# Fitting a minibinder to a long helical surface

How does a small protein cover a long, greasy stretch of helix while accommodating the charges scattered along it? Nonpolar side chains gain from being hidden from water, but a charge is costly to bury without a partner. Our target, a BLOC-1-related complex subunit 6 C-terminal helix domain-containing protein from Mesangiospermae, presents both kinds of chemistry.

The target sequence: MKEKDLIRAVEIVERDSIAIAESFASLFSSLRTSLSQVTSRSVDHVQCFSDAAGRLQESALDSATKGNLYVNSCLRLNEEMRGIDTLAMQLKVLRRNVDALDTAVNSLVRLP

The starting binder, with 83 residues and three helices: DDIEVVKKAFKGLKKEMKALLEQVVKILEKAKDNADNPRIKARLEAAIGIFEAIIEVLKDDDADPDDIVDIVEEYIEDLKSLS

Backbone model:
């Protein structure tokens, strides 16, 4: 196997590995944000009950607003599940390209 | 709980990515040790460096995800200088 073919195989594995690492970084950031928003809304909901004792109209509007934010955070978590499925497929492709790299390297060094 | 399902799936994929990159480093070190061309050796060493850096970020649960982006950007600049 020519050294050009080895370098090409390395380039493909690098490209795919970097793209997957970037996808992990994006999902880490999105998941951290979504979890923080869910936790913050739970605290705000308790505070909303405390504040509602004096103001019925403001309390009802505030409770409805926080409910909508909670649902939107749950919808974002569903979108992140789709991103996890994409990551799983990308890792399957990476596994295949790593096997190809291993074959290329073994051919270069003539290992059994 | 949907949150825990997402966290568990993501953690599993992160662990799998780490294991695959550790295999890549082992394969590339074998290739580097057997390459005669110094330019090929340098290219393989640069590739090993990027994969080891990504592995370290994947090990650390407290790591800033933006560090992966910074590592990738620095690596791409280094490759351009080798061309």
């Amino acid at each position: 196997m020519k050294e050009k073919d080895l370098i090409r195989a390395v380039e493909i594995v690098e490209r795919d590995s970097i793209a997957i690492a970037e996808s992990f970084a994006s999902l880490f950031s999105s998941l951290r944000t979504s979890l923080s928003q869910v936790t913050s809304r739970s605290v705000d909901h308790v505070q909303c009950f405390s504040d509602a004792a004096g103001r019925l109209q403001e309390s009802a509007l505030d409770s409805a607003t926080k409910g909508n934010l909670y649902v939107n955070s749950c919808l974002r978590l569903n979108e992140e599940m789709r991103g996890i499925d994409t990551l799983a497929m990308q890792l399957k492709v990476l596994r295949r390209n790593v096997d190809a790299l291993d074959t290329a390297v073994n051919s270069l060094v003539r290992l059994p | 709980d949907d949150i825990e399902v997402v966290k568990k799936a993501f953690k599993g994929l992160k662990k799998e990515m780490k294991a695959l990159l550790e295999q890549v480093v082992k394969i590339l070190e074998k290739a580097k040790d057997n390459a005669d061309n110094p330019r090929i050796k340098a290219r393989l060493e640069a590739a090993i460096g990027i994969f080891e850096a990504i592995i370290e970020v994947l090990k650390d649960d407290d790591a800033d995800p933006d560090d992966i982006v910074d590592i990738v950007e620095e690596y791409i600049e280094d490759l351009k200088s080798l061309s």

Nothing here is measured in a lab: a model predicts each structure, and its assessment of the interface decides each outcome. Every round edits the best binder so far, which we call the incumbent.

## The first helix and its neighbor

Round 1 puts E16R and L21P into the first helix, and the variant is expected to fall short of the incumbent in binding the target. The binder's Glu16 rests on target Leu91 and forms a salt bridge with target Arg95, while its Leu21 only grazes the target. Arginine could set like charges together, and proline tends to break helices. Either might be responsible, but the variant cannot be placed reliably.

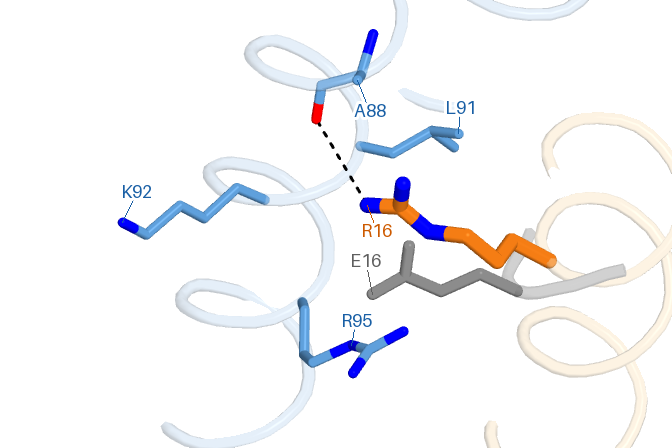
E16R beside target Leu91 and Arg95, with the old side chain gray, the new one orange and target residues blue. Each close-up shows one of several predicted models, with close polar atoms joined by dashes; only those that persist from model to model count as bonds in the text.

Round 2 makes I27N and N34L farther along that helix, and in silico they should lower affinity. The binder's Ile27 lies against target Leu101, Asp102 and Val105, and its Asn34 against target Val109. Lacking a dependable new pose, we can only infer that polar asparagine suits the largely greasy patch at position 27 poorly.

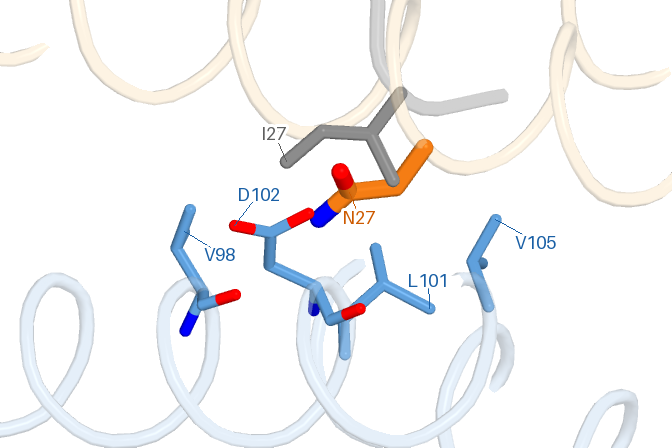
I27N, laid onto the earlier design's pose, near target Leu101, Asp102 and Val105.

Round 3 pairs V6I in the first helix with A47F in the second, a change predicted to reduce affinity. The binder's Val6 nestles among target Leu31, Met81 and Ile84, while its Ala47 skims target Val10 and Glu14. Both side chains grow, so crowding is plausible, though the new arrangement is uncertain.

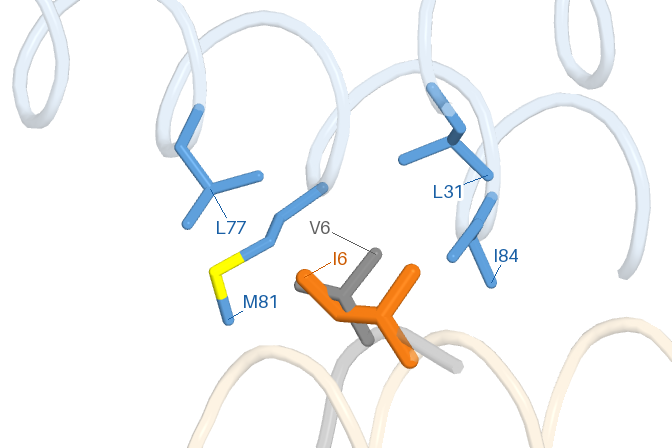
V6I among target Leu31, Leu77, Met81 and Ile84.

## The second helix and target Glu14

Round 4 brings L44K and I54E to the second helix, leaving a far weaker predicted binder. The binder's Leu44 merely brushes target Val10, and its Ile54 has no consistent partner, so direct contacts explain little. No convincing complex emerges. Perhaps charges in place of hydrocarbon disturb the binder's own core.

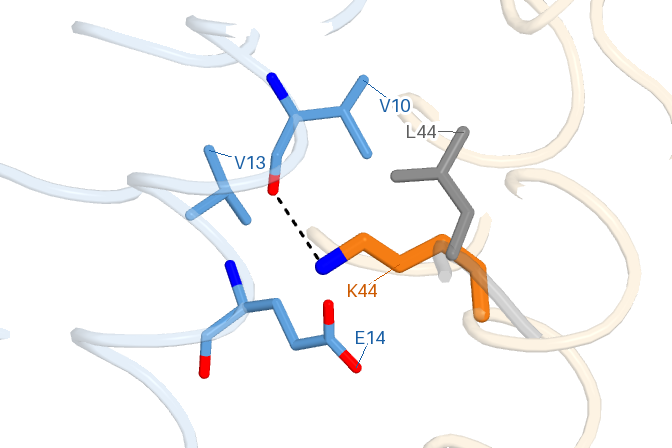
L44K near target Val10, Val13 and Glu14.

Given E16I and R43E, the round 5 variant is expected to bind less well than the incumbent. The edits remove the charges needed for salt bridges from binder Glu16 to target Arg95 and from binder Arg43 to target Glu14. The new glutamate might also repel target Glu14, but we have no trustworthy pose to check.

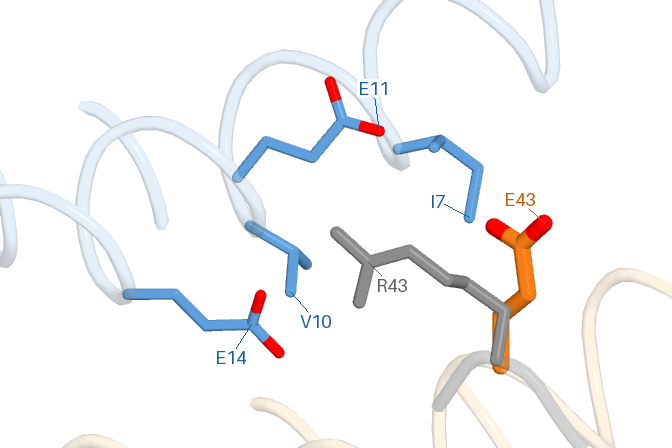
R43E near target Ile7, Glu11 and Glu14.

Round 6 makes A35V in a loop and I50L in the second helix, and in silico affinity should rise greatly. Neither old residue engages the target consistently. Now binder Val35 reaches target Leu108, and binder Leu50 lies against target Glu14 and Ile18. Elsewhere, binder Met17 gains target Leu94 and binder Ile68 gains target Glu22, while binder Pro65 leaves target Phe28. Extra buried surface probably helps, though we cannot credit either edit alone. Both carry forward.

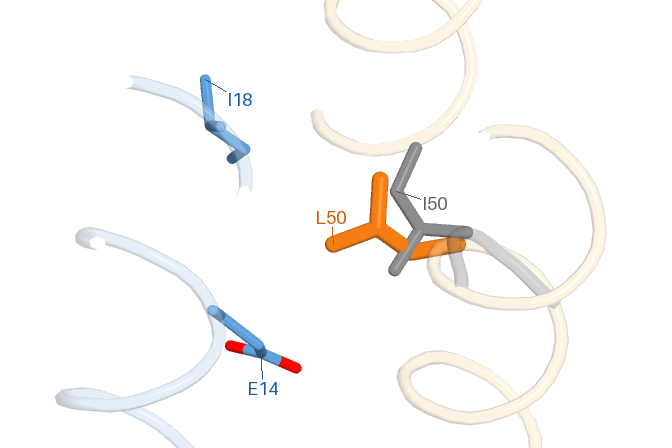
I50L beside target Glu14 and Ile18.

## The middle of the interface

Round 7 combines L20A in the first helix with A63V in a loop, a change modelled as sharply reducing affinity. The binder's Leu20 leans on target Leu94 and Arg95, whereas its Ala63 hardly meets target Phe28. Shortening the leucine may leave a hollow, although the variant's placement is unresolved.

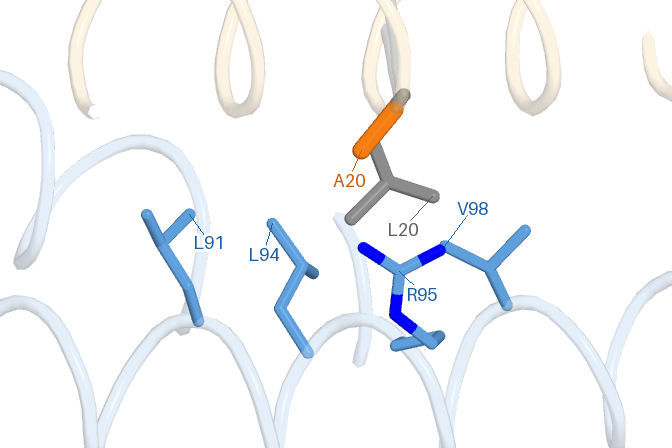
L20A, laid onto the earlier design's pose, near target Leu91, Leu94, Arg95 and Val98.

Round 8 applies E4K and K14A to the first helix, leaving a much weaker binder in the prediction. Binder position 4 has no lasting contact either way, and position 14 touches target Phe24 as lysine or alanine. The losses lie elsewhere: binder Met17, Leu50 and Phe51 let go of target Leu94, Ile18 and Ser17, respectively. Contacts at the edited sites do not explain the drop.

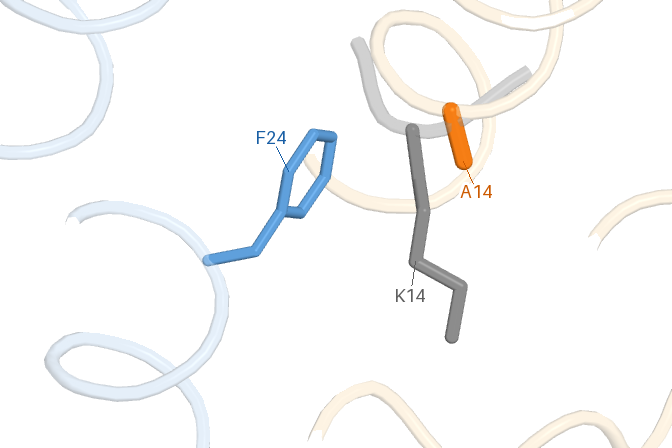
K14A beside target Phe24.

Given K14R and F51K, the round 9 variant is expected to fall far short of the incumbent. The binder's Arg14 still meets target Phe24. In its second helix, Phe51 covers target Val13, Glu14 and Ser17, and the replacement lysine gives up the valine while forming a salt bridge to the glutamate. Among other shifts, binder Leu50 loses target Glu14. A new ion pair may be poor compensation for a ring's broad nonpolar surface.

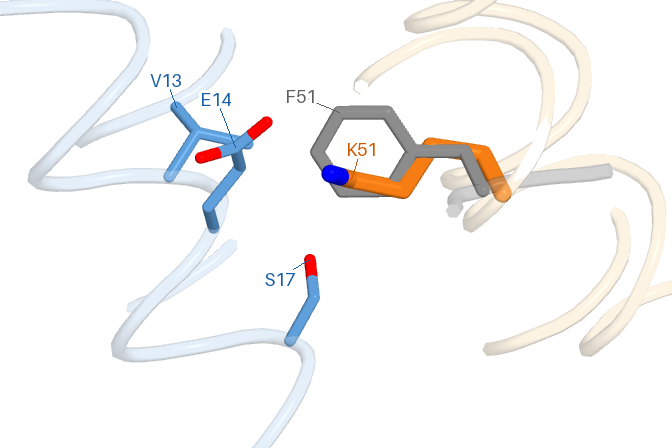
F51K with target Val13, Glu14 and Ser17.

Round 10 tries K14A with R43H, and in silico affinity should drop steeply. The binder's Ala14 keeps target Phe24. Its His43 touches target Ile7 and hydrogen bonds to target Glu14, replacing arginine's salt bridge. Shorter, mostly neutral histidine may be a poorer partner for that acid, but its effect is not separated from that of K14A.

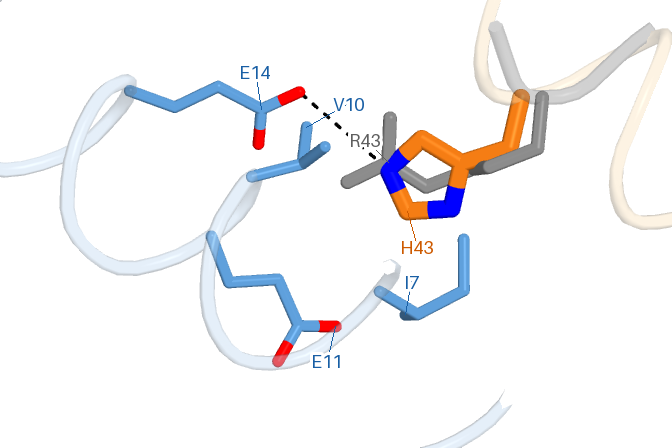
R43H near target Ile7, Val10 and Glu14.

## Around target Phe24 and Phe28

Round 11 makes D1N at the binder's tip and F10L in the first helix, a change predicted to enhance affinity. Position 1 makes no regular contact before or after. Binder Phe10 lies against target Phe24, Leu27 and Phe28, whereas the leucine meets target Ile84. The salt bridge from binder Glu16 to target Arg95 disappears. A smaller side chain might let the helices settle differently, but the contacts offer no clear explanation. Both edits join the incumbent.

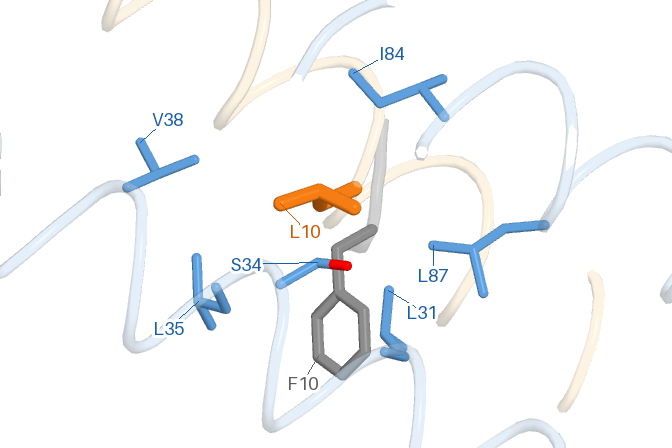
F10L, with the old binder laid onto the new pose, near target Leu31, Leu35, Ile84 and Leu87.

In round 12, M17N and R43S leave a far weaker computed binder. The binder's Met17, in the first helix, spans target Phe24 and Leu91, and its Arg43 pairs with target Glu14. Short polar replacements probably sacrifice both the greasy contact and the salt bridge, although no reliable structure shows this.

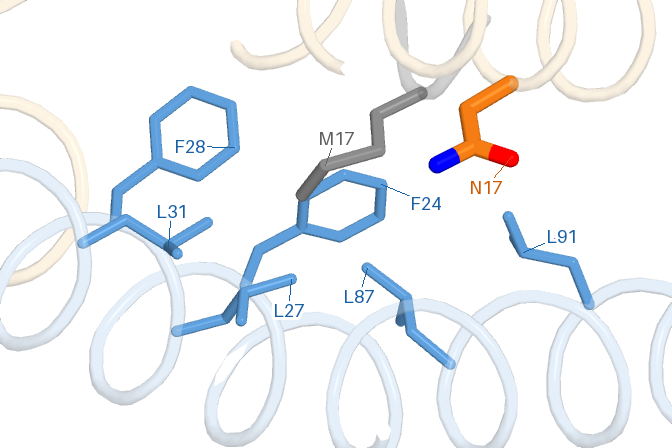
M17N near target Phe24, Phe28, Leu87 and Leu91.

Given L13I in the first helix and D61Y in a loop, the round 13 variant is expected to trail the incumbent in binding. The binder's Ile13 keeps target Leu87 and Leu91 but loses target Ala88. Binder position 61 trades a glancing touch on target Arg32 for one on target Phe28, and binder Met17 shifts from target Phe24 to target Ala21. Isoleucine branches closer to the backbone and may fit less comfortably here.

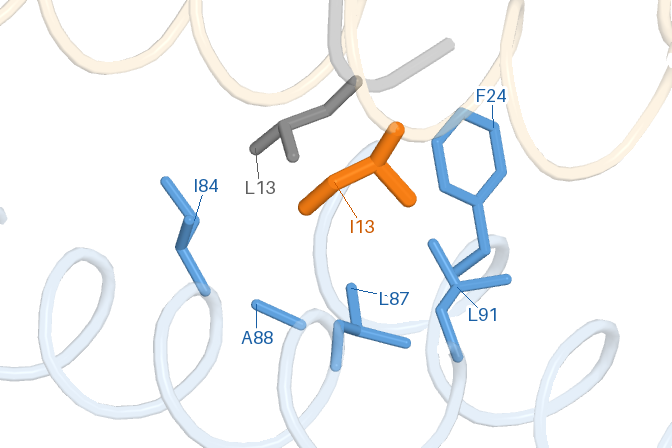
L13I, with the old binder laid onto the new pose, near target Leu87, Ala88 and Leu91.

Round 14 makes L58M in the second helix and D61L in the adjoining loop, and in silico affinity should stay about the same. The binder's Met58 retains target Phe24 and adds target Ala21. Its Leu61 settles on target Phe28, whereas aspartate only skims target Arg32. These added contacts bring no evident benefit, and the incumbent stays.

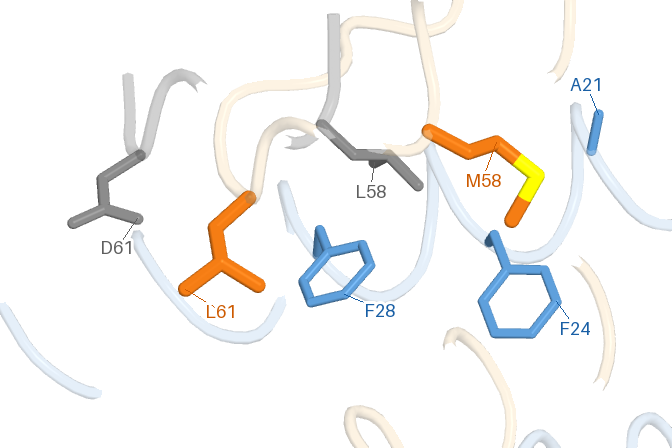
L58M and D61L with target Ala21, Phe24 and Phe28.

Round 15 pairs M17I with A47L, a change predicted to reduce affinity greatly. The binder's Ile17 still meets target Phe24 and Leu91, and its Leu47 gains target Glu14. Yet binder Val6, Leu13 and Leu28 lose target Ile84, Ala88 and Leu101, respectively. Such scattered losses suggest that the new branching or bulk displaces the first helix.

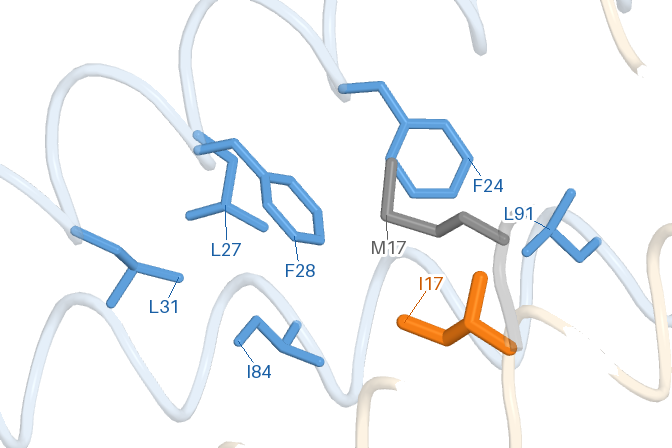
M17I near target Phe24, Leu27, Phe28 and Leu91.

In round 16, K14A and V24A, both in the first helix, leave a stronger predicted binder. Binder position 14 switches from target Phe28 to target Phe24, while position 24 retreats to a faint touch on target Val98. Binder Ala47, Ile54 and Asp61 gain target Glu14, Ala21 and Phe28, respectively, so trimming may let the second helix and its loop approach. K14A also appears in two heavy losses, so its partner edit or the background probably matters. Both edits are kept.

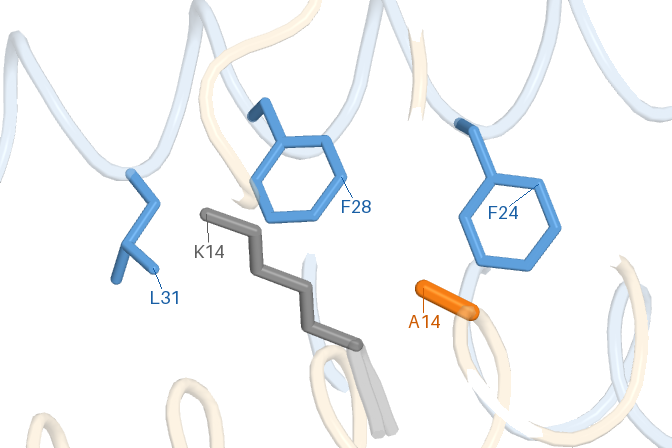
K14A near target Phe24, Phe28 and Leu31.

## What this surface asks of a binder

The best design comes from round 16 and carries D1N, F10L, K14A, V24A, A35V and I50L. It is predicted to bind far better than the start, with a confidently modelled interface.

Its sequence: NDIEVVKKALKGLAKEMKALLEQAVKILEKAKDNVDNPRIKARLEAAIGLFEAIIEVLKDDDADPDDIVDIVEEYIEDLKSLS

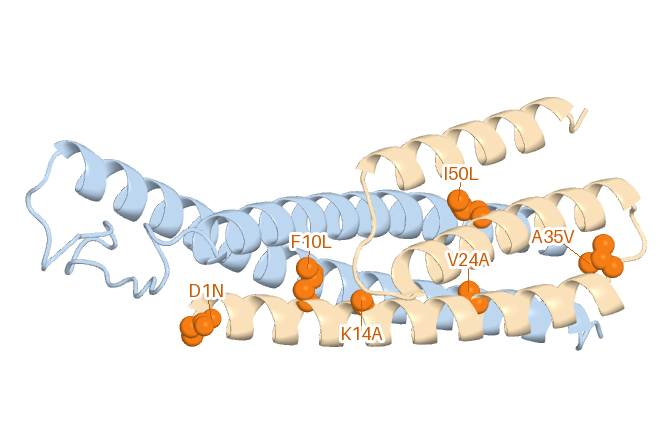
The whole final complex, with the target pale blue, the binder pale orange and side chains that differ from the start as orange spheres.

The predictions favor a long nonpolar stripe on the binder's first helix. Its Leu10, Leu13 and Met17 gather around target Phe24, and its Leu20 and Ile27 continue along target Leu94, Leu101 and Val105. Bigger is not always better: leucine at binder position 10 and alanines at 14 and 24 all arrive in favorable pairs.

On the second helix, they favor leucine at 50, introduced together with the loop's Val35, an aromatic ring at 51 and arginine at 43. Target Glu14 is the meeting point, covered by binder Leu50 and Phe51, paired with binder Arg43 and hydrogen bonded to Tyr75 of the binder's third helix.

They disfavor variants with polar or shortened side chains at binder positions 17, 20 and 27, charges at 44, 51 and 54, bulk at 47, proline within the first helix, or a replacement for Arg43. Because every round changes two residues, each preference is an inference. Together they point to well-fitted nonpolar side chains along the helices, with a positive charge held beside target Glu14.